Fitting a nanobody to a PqqD family protein

How can one binder satisfy a surface that is both oily and charged? The site on this PqqD family protein sets a helix rich in leucine and aromatic residues beside a cluster of acidic side chains. Nonpolar groups gain from being covered, whereas charged groups give up water at a cost unless they find a partner.

Target sequence: MNVEFPLFVFEKDDRSMLLIERPDRLLYHLETIDIENDEYLFWDSTGAGVSVSVARDAIDQITRCNQSMSLSDAFKAYVQSLGLGVSVDGPPIEVWRRIQSRIPKRKPLWRRLFGR

Starting nanobody: DVQLVESGGGLVQAGGSLRVSCAASGRTDYIRTMGWFRQAPGKEREFVAAIKWRNGNTYYADSVKGRFTISRDSAKNTVYLQMNSLKPEDTAVYYCAAKVKYYDYYSGRKVAENYWGQGTQVTVSS

Backbone model:
Amino acid sequence: MNVEFPLFVFEKDDRSMLLIERPDRLLYHLETIDIENDEYLFWDSTGAGVSVSVARDAIDQITRCNQSMSLSDAFKAYVQSLGLGVSVDGPPIEVWRRIQSRIPKRKPLWRRLFGR
Amino acid sequence: DVQLVESGGGLVQAGGSLRVSCAASGRTDYIRTMGWFRQAPGKEREFVAAIKWRNGNTYYADSVKGRFTISRDSAKNTVYLQMNSLKPEDTAVYYCAAKVKYYDYYSGRKVAENYWGQGTQVTVSS
Repeated sequence: MNVEFPLFVFEKDDRSMLLIERPDRLLYHLETIDIENDEYLFWDSTGAGVSVSVARDAIDQITRCNQSMSLSDAFKAYVQSLGLGVSVDGPPIEVWRRIQSRIPKRKPLWRRLFGR
Repeated sequence: DVQLVESGGGLVQAGGSLRVSCAASGRTDYIRTMGWFRQAPGKEREFVAAIKWRNGNTYYADSVKGRFTISRDSAKNTVYLQMNSLKPEDTAVYYCAAKVKYYDYYSGRKVAENYWGQGTQVTVSS
């Protein structure tokens, strides 16, 4: 089964999310050691769960998997963490766009690089 | 603890170049990211550039892309910022920053901390 980009990424510690458009952007946004430490959950553009593995400090495999948490549940947690009252019903990319349109201030890149 | 020491700041004419350095010492094994922020008088501190320590990926603020280059010497735990085509608007105190991240076995928590240098003044005259 082929994983369909973009991927939706959920960070377990702070319940934040980001969208990764292409495979070559995974390590632009994420670090191998954090993936190895199981800090994230992933879904593809269809909402299917995705597993990302690392070997030799590089992305090894990106495959569909069963997730205990659905993408809809991840969107709910994300919306809740933002204090927004936004519906998470509908296709994943439409939900993503709806959430992004309600965020009053875009998160600057350095927040992920130097974030807690 | 990590200590950061900047050097290389100074006065330069517009259009000129300057290179600032930041050496990290102490418990440097857990450094994940090093980078530069700057603060001009009366303005908030803003991001300039960063490099991820492990894979070498670089990141730049839009205002400096194409003019500034961040690089590293991992053996010396040192990061450099080469600043070309300098403008008066680049005048600021430049601060080195390092992000450290590790797993604290005793607390059972992941620890992420930022360390800052004391800054180096860069002044670009017209």

All structures and effects on binding here are computed, not measured. Numbering runs sequentially along each chain, without an antibody scheme. Substitutions are always in the binder, and target residues are marked as such. Each trial alters the working design, meaning the best so far, and is compared with it.

Trial 1. Does the N114I variant bind the target less or more avidly than the working design?

Prediction: About equally avidly. Binder N114, in CDR3, rests against target F114 and hydrogen-bonds to its backbone. Isoleucine keeps the packing without the bond, so nonpolar contact may offset the loss. The working design stays as it is.

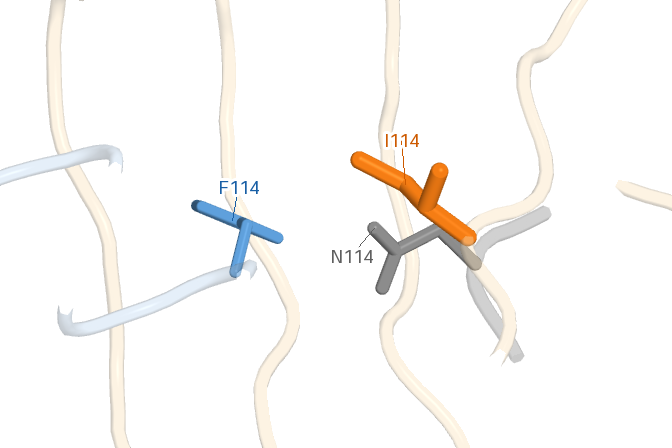
N114I beside target F114, with the old side chain gray, the new one orange and target residues blue. Dashes in these pictures mark polar contacts in a single prediction; the description keeps to bonds found in a majority of the models.

Trial 2. Is the nanobody a worse binder after T33L and K52F?

Prediction: Yes, far worse. Binder T33, in CDR1, touches target F114, while K52, in CDR2, lies against target E31 and hydrogen-bonds to the backbone of target Y28. Phenylalanine cannot donate that bond, but the variant has no reliable placement and neither substitution is isolated. Both are dropped.

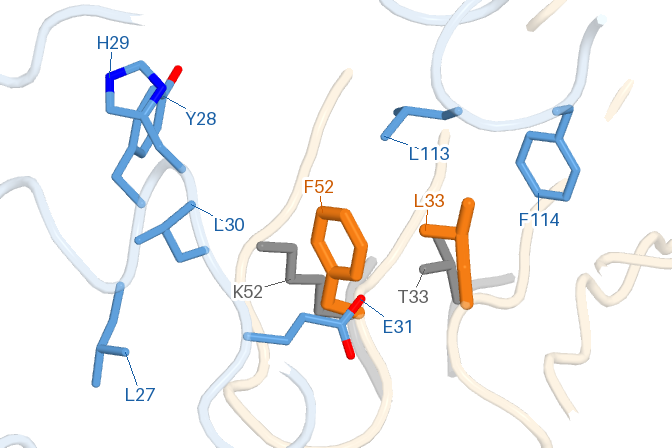
T33L and K52F with target L27 to E31, L113 and F114.

Trial 3. How does the variant with T33K and G35W bind, compared with the working design?

Prediction: Much more weakly. Both CDR1 positions lie by target F114, with binder G35 only grazing it. A charge or a large ring could disturb this nonpolar contact, though no dependable structure emerges to tell which. Neither is kept.

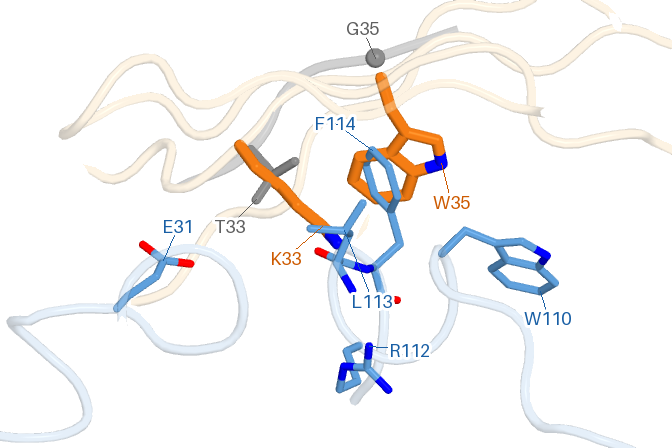
T33K and G35W laid onto the earlier design's pose, near target W110, L113 and F114.

Trial 4. Does N114M make the nanobody bind less or more avidly?

Prediction: Neither, as it binds about equally avidly. Methionine keeps the contact with target F114 and loses the backbone hydrogen bond, while binder T33 now reaches target L113. As with isoleucine, the bond appears dispensable. Asparagine stays.

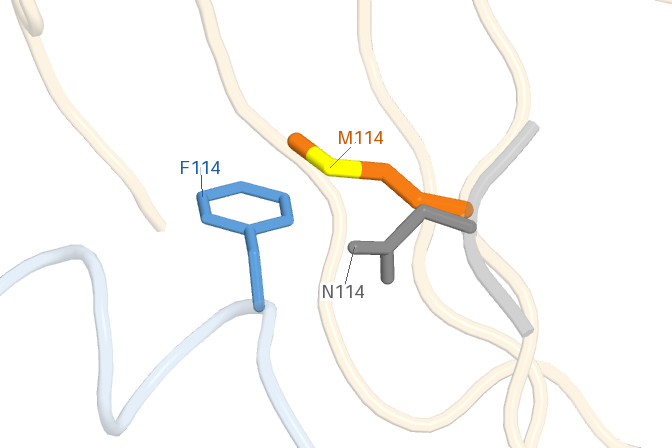
N114M beside target F114.

Trial 5. Is the binder worse after K110N?

Prediction: Yes, much worse. Binder K110, in CDR3, lies against target E39 and forms a salt bridge with it. The variant's position is uncertain, but a plausible reading is that this acidic patch favors a long, positive side chain over a short, neutral one. Lysine is retained.

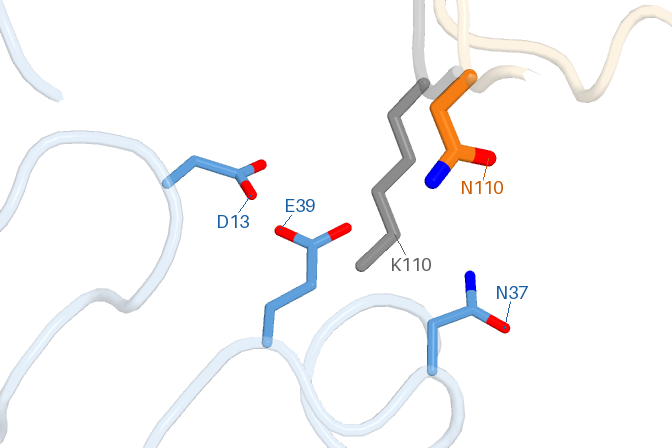
K110N laid onto the earlier design's pose, near target D13, N37 and E39.

Trial 6. How does the N57I variant bind relative to the working design?

Prediction: More tightly. Binder N57, in CDR2, hydrogen-bonds to the backbone of target L27. Isoleucine instead nestles against target L27 and Y28, and binder K52 takes over the bond to that backbone. The likely gain comes from covering nonpolar surface while leaving the backbone satisfied. N57I enters the working design.

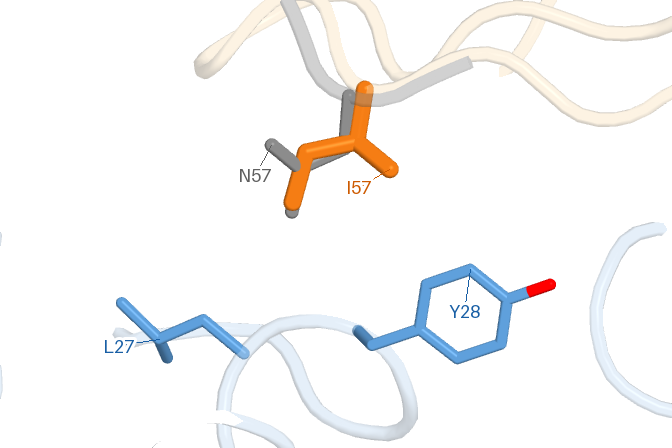
N57I with target L27 and Y28.

Trial 7. Does the R54I variant bind less or more avidly?

Prediction: More avidly. Binder R54, in CDR2, touches target D57 and forms a salt bridge with it, and isoleucine keeps only the touch. Elsewhere, binder R32 loses its bridges to target E31 and D34, binder K99 and K101 pair with target E31, and K99 also bonds to the backbone of target L113.

Isoleucine is no natural partner for aspartate, so the benefit may come from this rearrangement. R54I is carried forward.

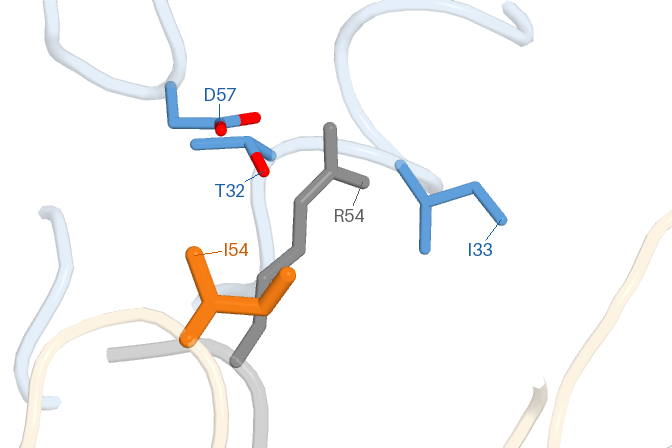
R54I with target T32, I33 and D57.

Trial 8. Is the nanobody a worse binder after K99M?

Prediction: Yes, it binds worse. Binder K99, in CDR3, lays its chain against target F114 while its amine engages target E31 and the backbone of target L113. Methionine preserves only the packing. Binder R32 regains its salt bridges, but K101 loses target E31 and other contacts loosen. The position seems to use both parts of lysine, which stays.

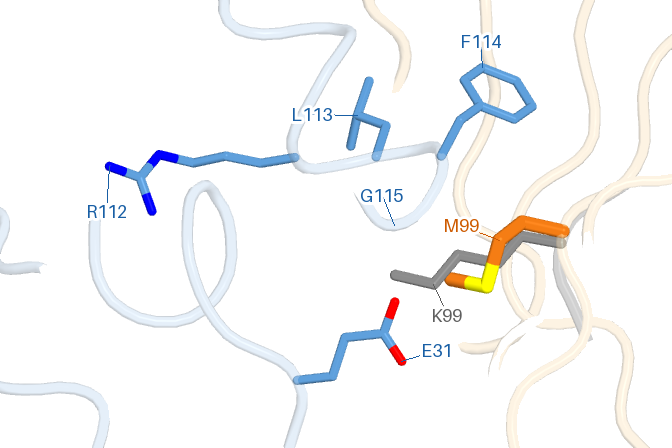
K99M with target E31 and R112 to G115.

Trial 9. How does the variant with R32S and Y102L bind?

Prediction: Far more weakly than the working design. In CDR1, binder R32 leans on target I33, whereas serine hydrogen-bonds to target E31. In CDR3, binder Y102 skims target I33, and leucine finds no lasting contact. Neighboring Y103 loses its hold on target I33, D34 and N37, which may outweigh a new bridge from binder R109 to target D13. The cause cannot be assigned to either substitution, and both are dropped.

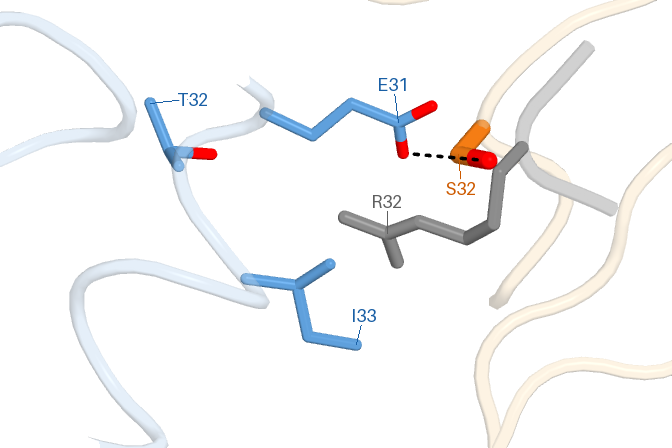
R32S with target E31, T32 and I33.

Trial 10. With Y59F and Y103H, does the nanobody bind less or more avidly?

Prediction: Much less avidly. Binder Y59, just past the CDR2 turn, sits against target Y28, L109 and L113 and hydrogen-bonds to the Y28 backbone. Phenylalanine keeps the packing but lacks the hydroxyl. Binder Y103 covers target I33, N37 and E39 and bonds to target D34 and E39, whereas histidine merely brushes N37.

Binder K99 and K101 also lose target E31, though other salt bridges form. Either substitution could be responsible, and both tyrosines stay.

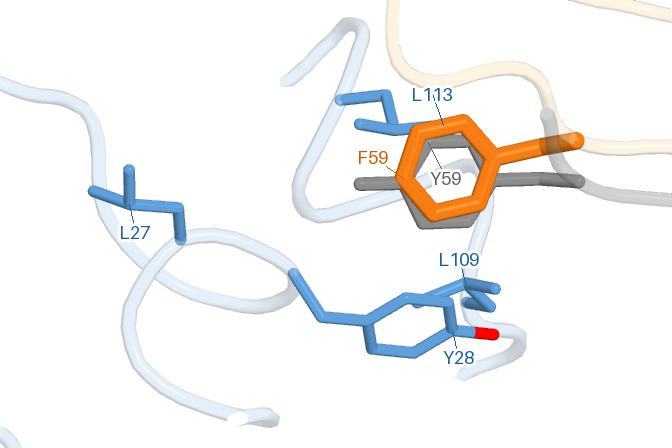
Y59F with target L27, Y28, L109 and L113.

Trial 11. Is the binder worse after Y59E and Y103E?

Prediction: Yes, far worse, with no trustworthy arrangement of the complex. Glutamate would put a charge among the target's leucines at binder position 59, and face target D34 and E39 with like charge at 103. Both look unfavorable, but their effects are not separated. Neither is adopted.

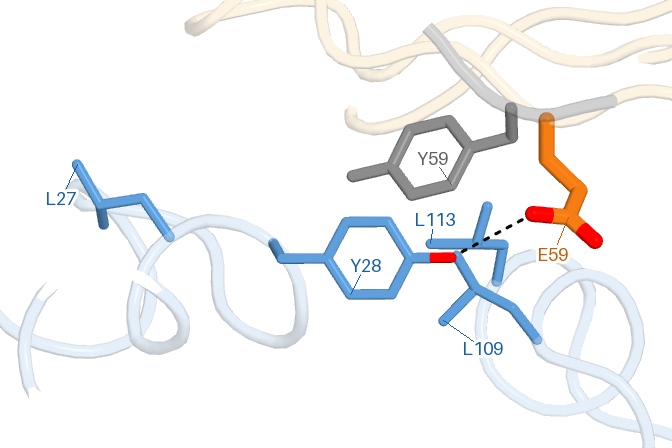
Y59E with target L27, Y28, L109 and L113.

Trial 12. How does the A98G variant compare with the working design?

Prediction: It binds about the same. Binder A98, at the base of CDR3, has only glancing contact with target F114, as does glycine. The methyl group apparently adds little to the interface. Alanine remains.

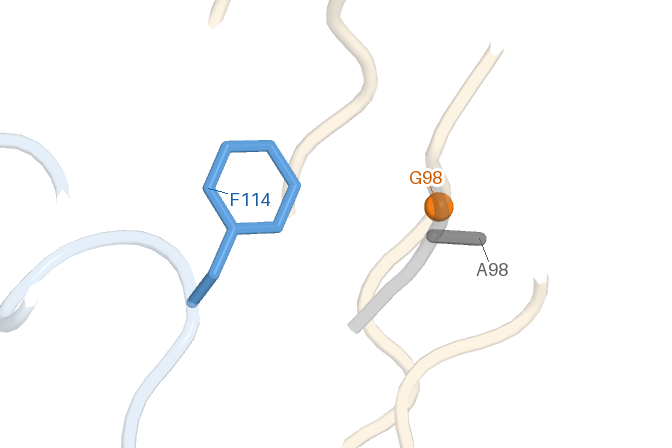
A98G near target F114.

Trial 13. Does the T33N variant bind less or more avidly?

Prediction: Less avidly. Binder T33 simply rests on target F114. Asparagine also touches target L113 and hydrogen-bonds to its backbone and to target E31. However, binder K99 loses those same partners, and K52 loses the backbone of target Y28. The amide may be displacing useful bonds more than adding its own. It is not kept.

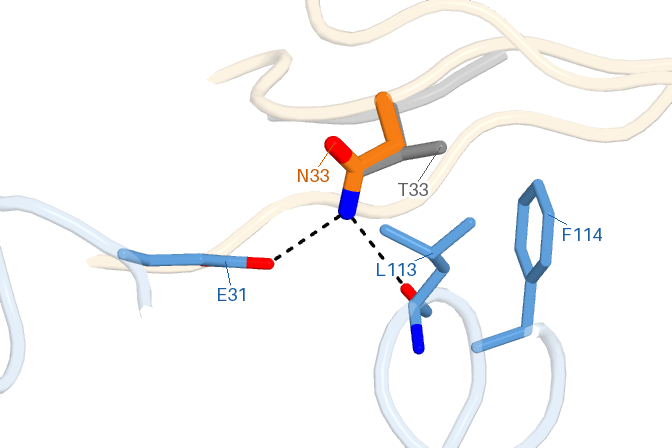
T33N with target E31, L113 and F114.

Trial 14. Is the nanobody a worse binder after A50S?

Prediction: Yes, much worse. The methyl group of binder A50, at the start of CDR2, meets the ring of target F114. Serine may bring a hydroxyl into a spot with no bonding partner, although the variant cannot be placed firmly enough to check. Alanine is retained.

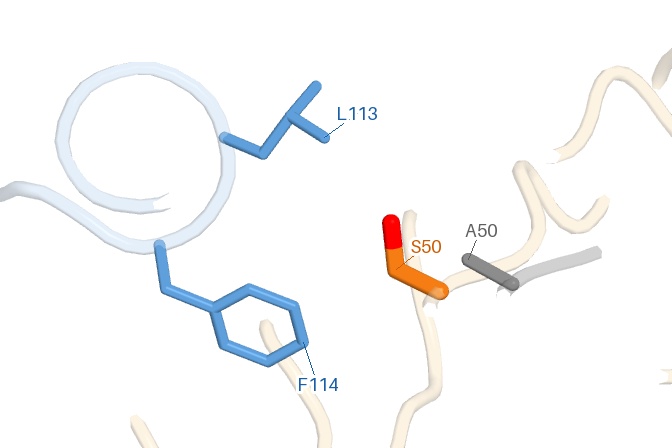
A50S with target L113 and F114.

Trial 15. How does the T33G variant bind, compared with the working design?

Prediction: Far more weakly. Threonine's packing against target F114 gives way to faint contact with target L113 and F114. Binder K52 loses the target Y28 backbone, Y59 loses target L113, and K99 loses target E31. A side chain here seems to fill space and steady its neighbors. Glycine is not adopted.

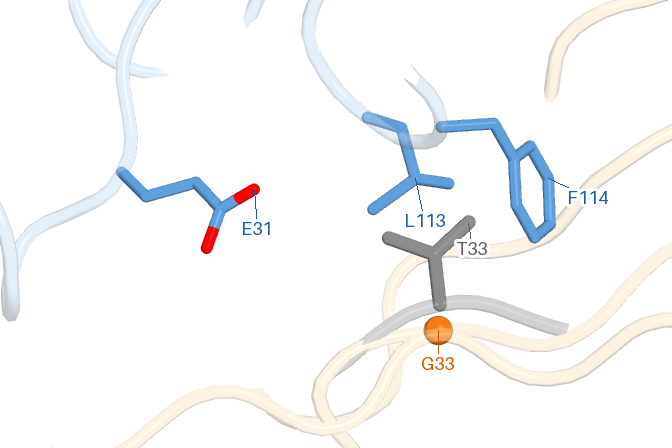
T33G with target E31, L113 and F114.

Trial 16. Does the K101A variant bind less or more avidly?

Prediction: About equally avidly. Binder K101, in CDR3, forms salt bridges with target E31 and D34, whereas alanine just grazes target I33. Binder K99 also lets go of target E31 and the L113 backbone, but K52 pairs with E31. That compensation may explain the tolerance. The working design is unchanged.

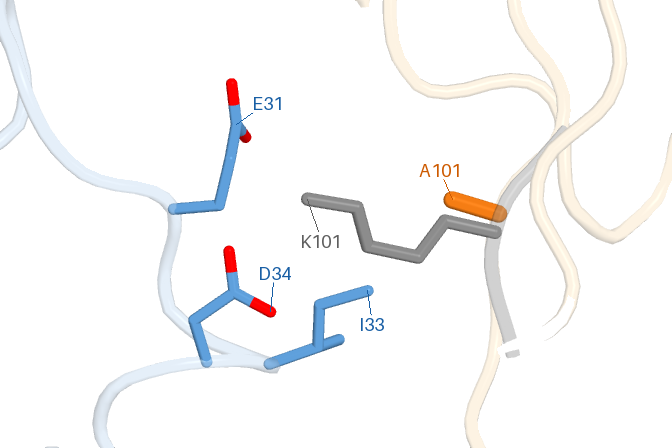
K101A with target E31, I33 and D34.

Trial 17. Is the binder worse after T33L and K110R?

Prediction: No, it binds better. Leucine extends the packing at binder position 33 from target F114 to L113 as well. Binder K110 now only skirts target D13, D34 and E39, whereas arginine forms a salt bridge with D13 and lies against target R116 despite their like charges. Binder Y103 gains packing against target D34 but loses its bond to target E39, and K52 loses the target Y28 backbone.

Fuller packing and better charge pairing could both help, so neither substitution gets sole credit. Leucine's tolerance here casts suspicion on K52F in trial 2, although the background differs. Both substitutions are kept.

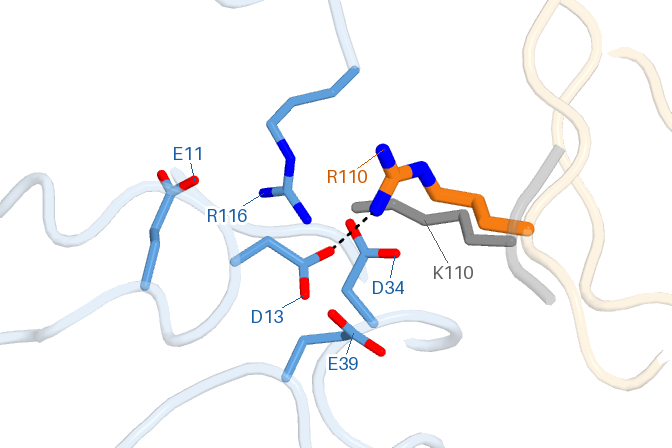
K110R with target E11, D13, D34, E39 and R116.

The best design overall carries T33L, R54I, N57I and K110R. It is predicted to bind far better than the starting nanobody, with a confidently modelled interface.

Final sequence: DVQLVESGGGLVQAGGSLRVSCAASGRTDYIRLMGWFRQAPGKEREFVAAIKWINGITYYADSVKGRFTISRDSAKNTVYLQMNSLKPEDTAVYYCAAKVKYYDYYSGRRVAENYWGQGTQVTVSS

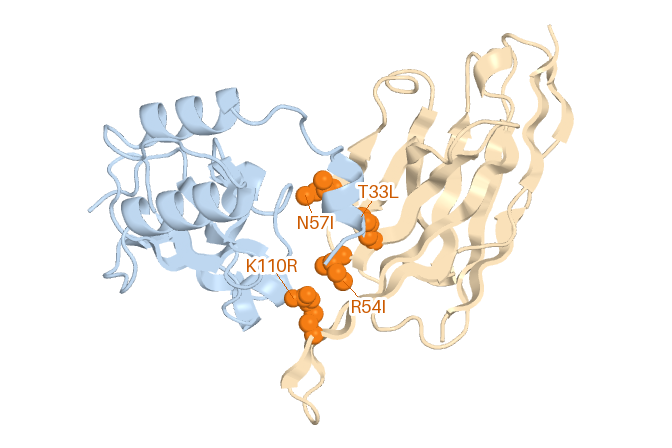
The final complex, with the target pale blue, the binder pale orange and side chains that differ from the start as orange spheres.

The predictions favor a close nonpolar fit around target W110, L113 and F114, supplied by the binder's framework F37 and F47 together with L33, A50 and A97. Binder I57 and Y59 extend that cover over target L27 and Y28, with K52 and the Y59 hydroxyl bonding to the nearby target backbone. At binder position 54, isoleucine is preferred to arginine despite the lost salt bridge.

Toward the target's acidic residues, they favor lysine at binder position 99 and a long, positive side chain at 110, with R32 and Y103 retained beside target I33. Binder positions 98, 101 and 114 tolerate the replacements tried. The predictions argue against serine at 50, glycine or asparagine at 33, and removing the charge at 99 or 110. With less certainty, since these changes come in pairs, they also discourage bulky rings at 35 or 52 and replacing the tyrosines at 59 and 103.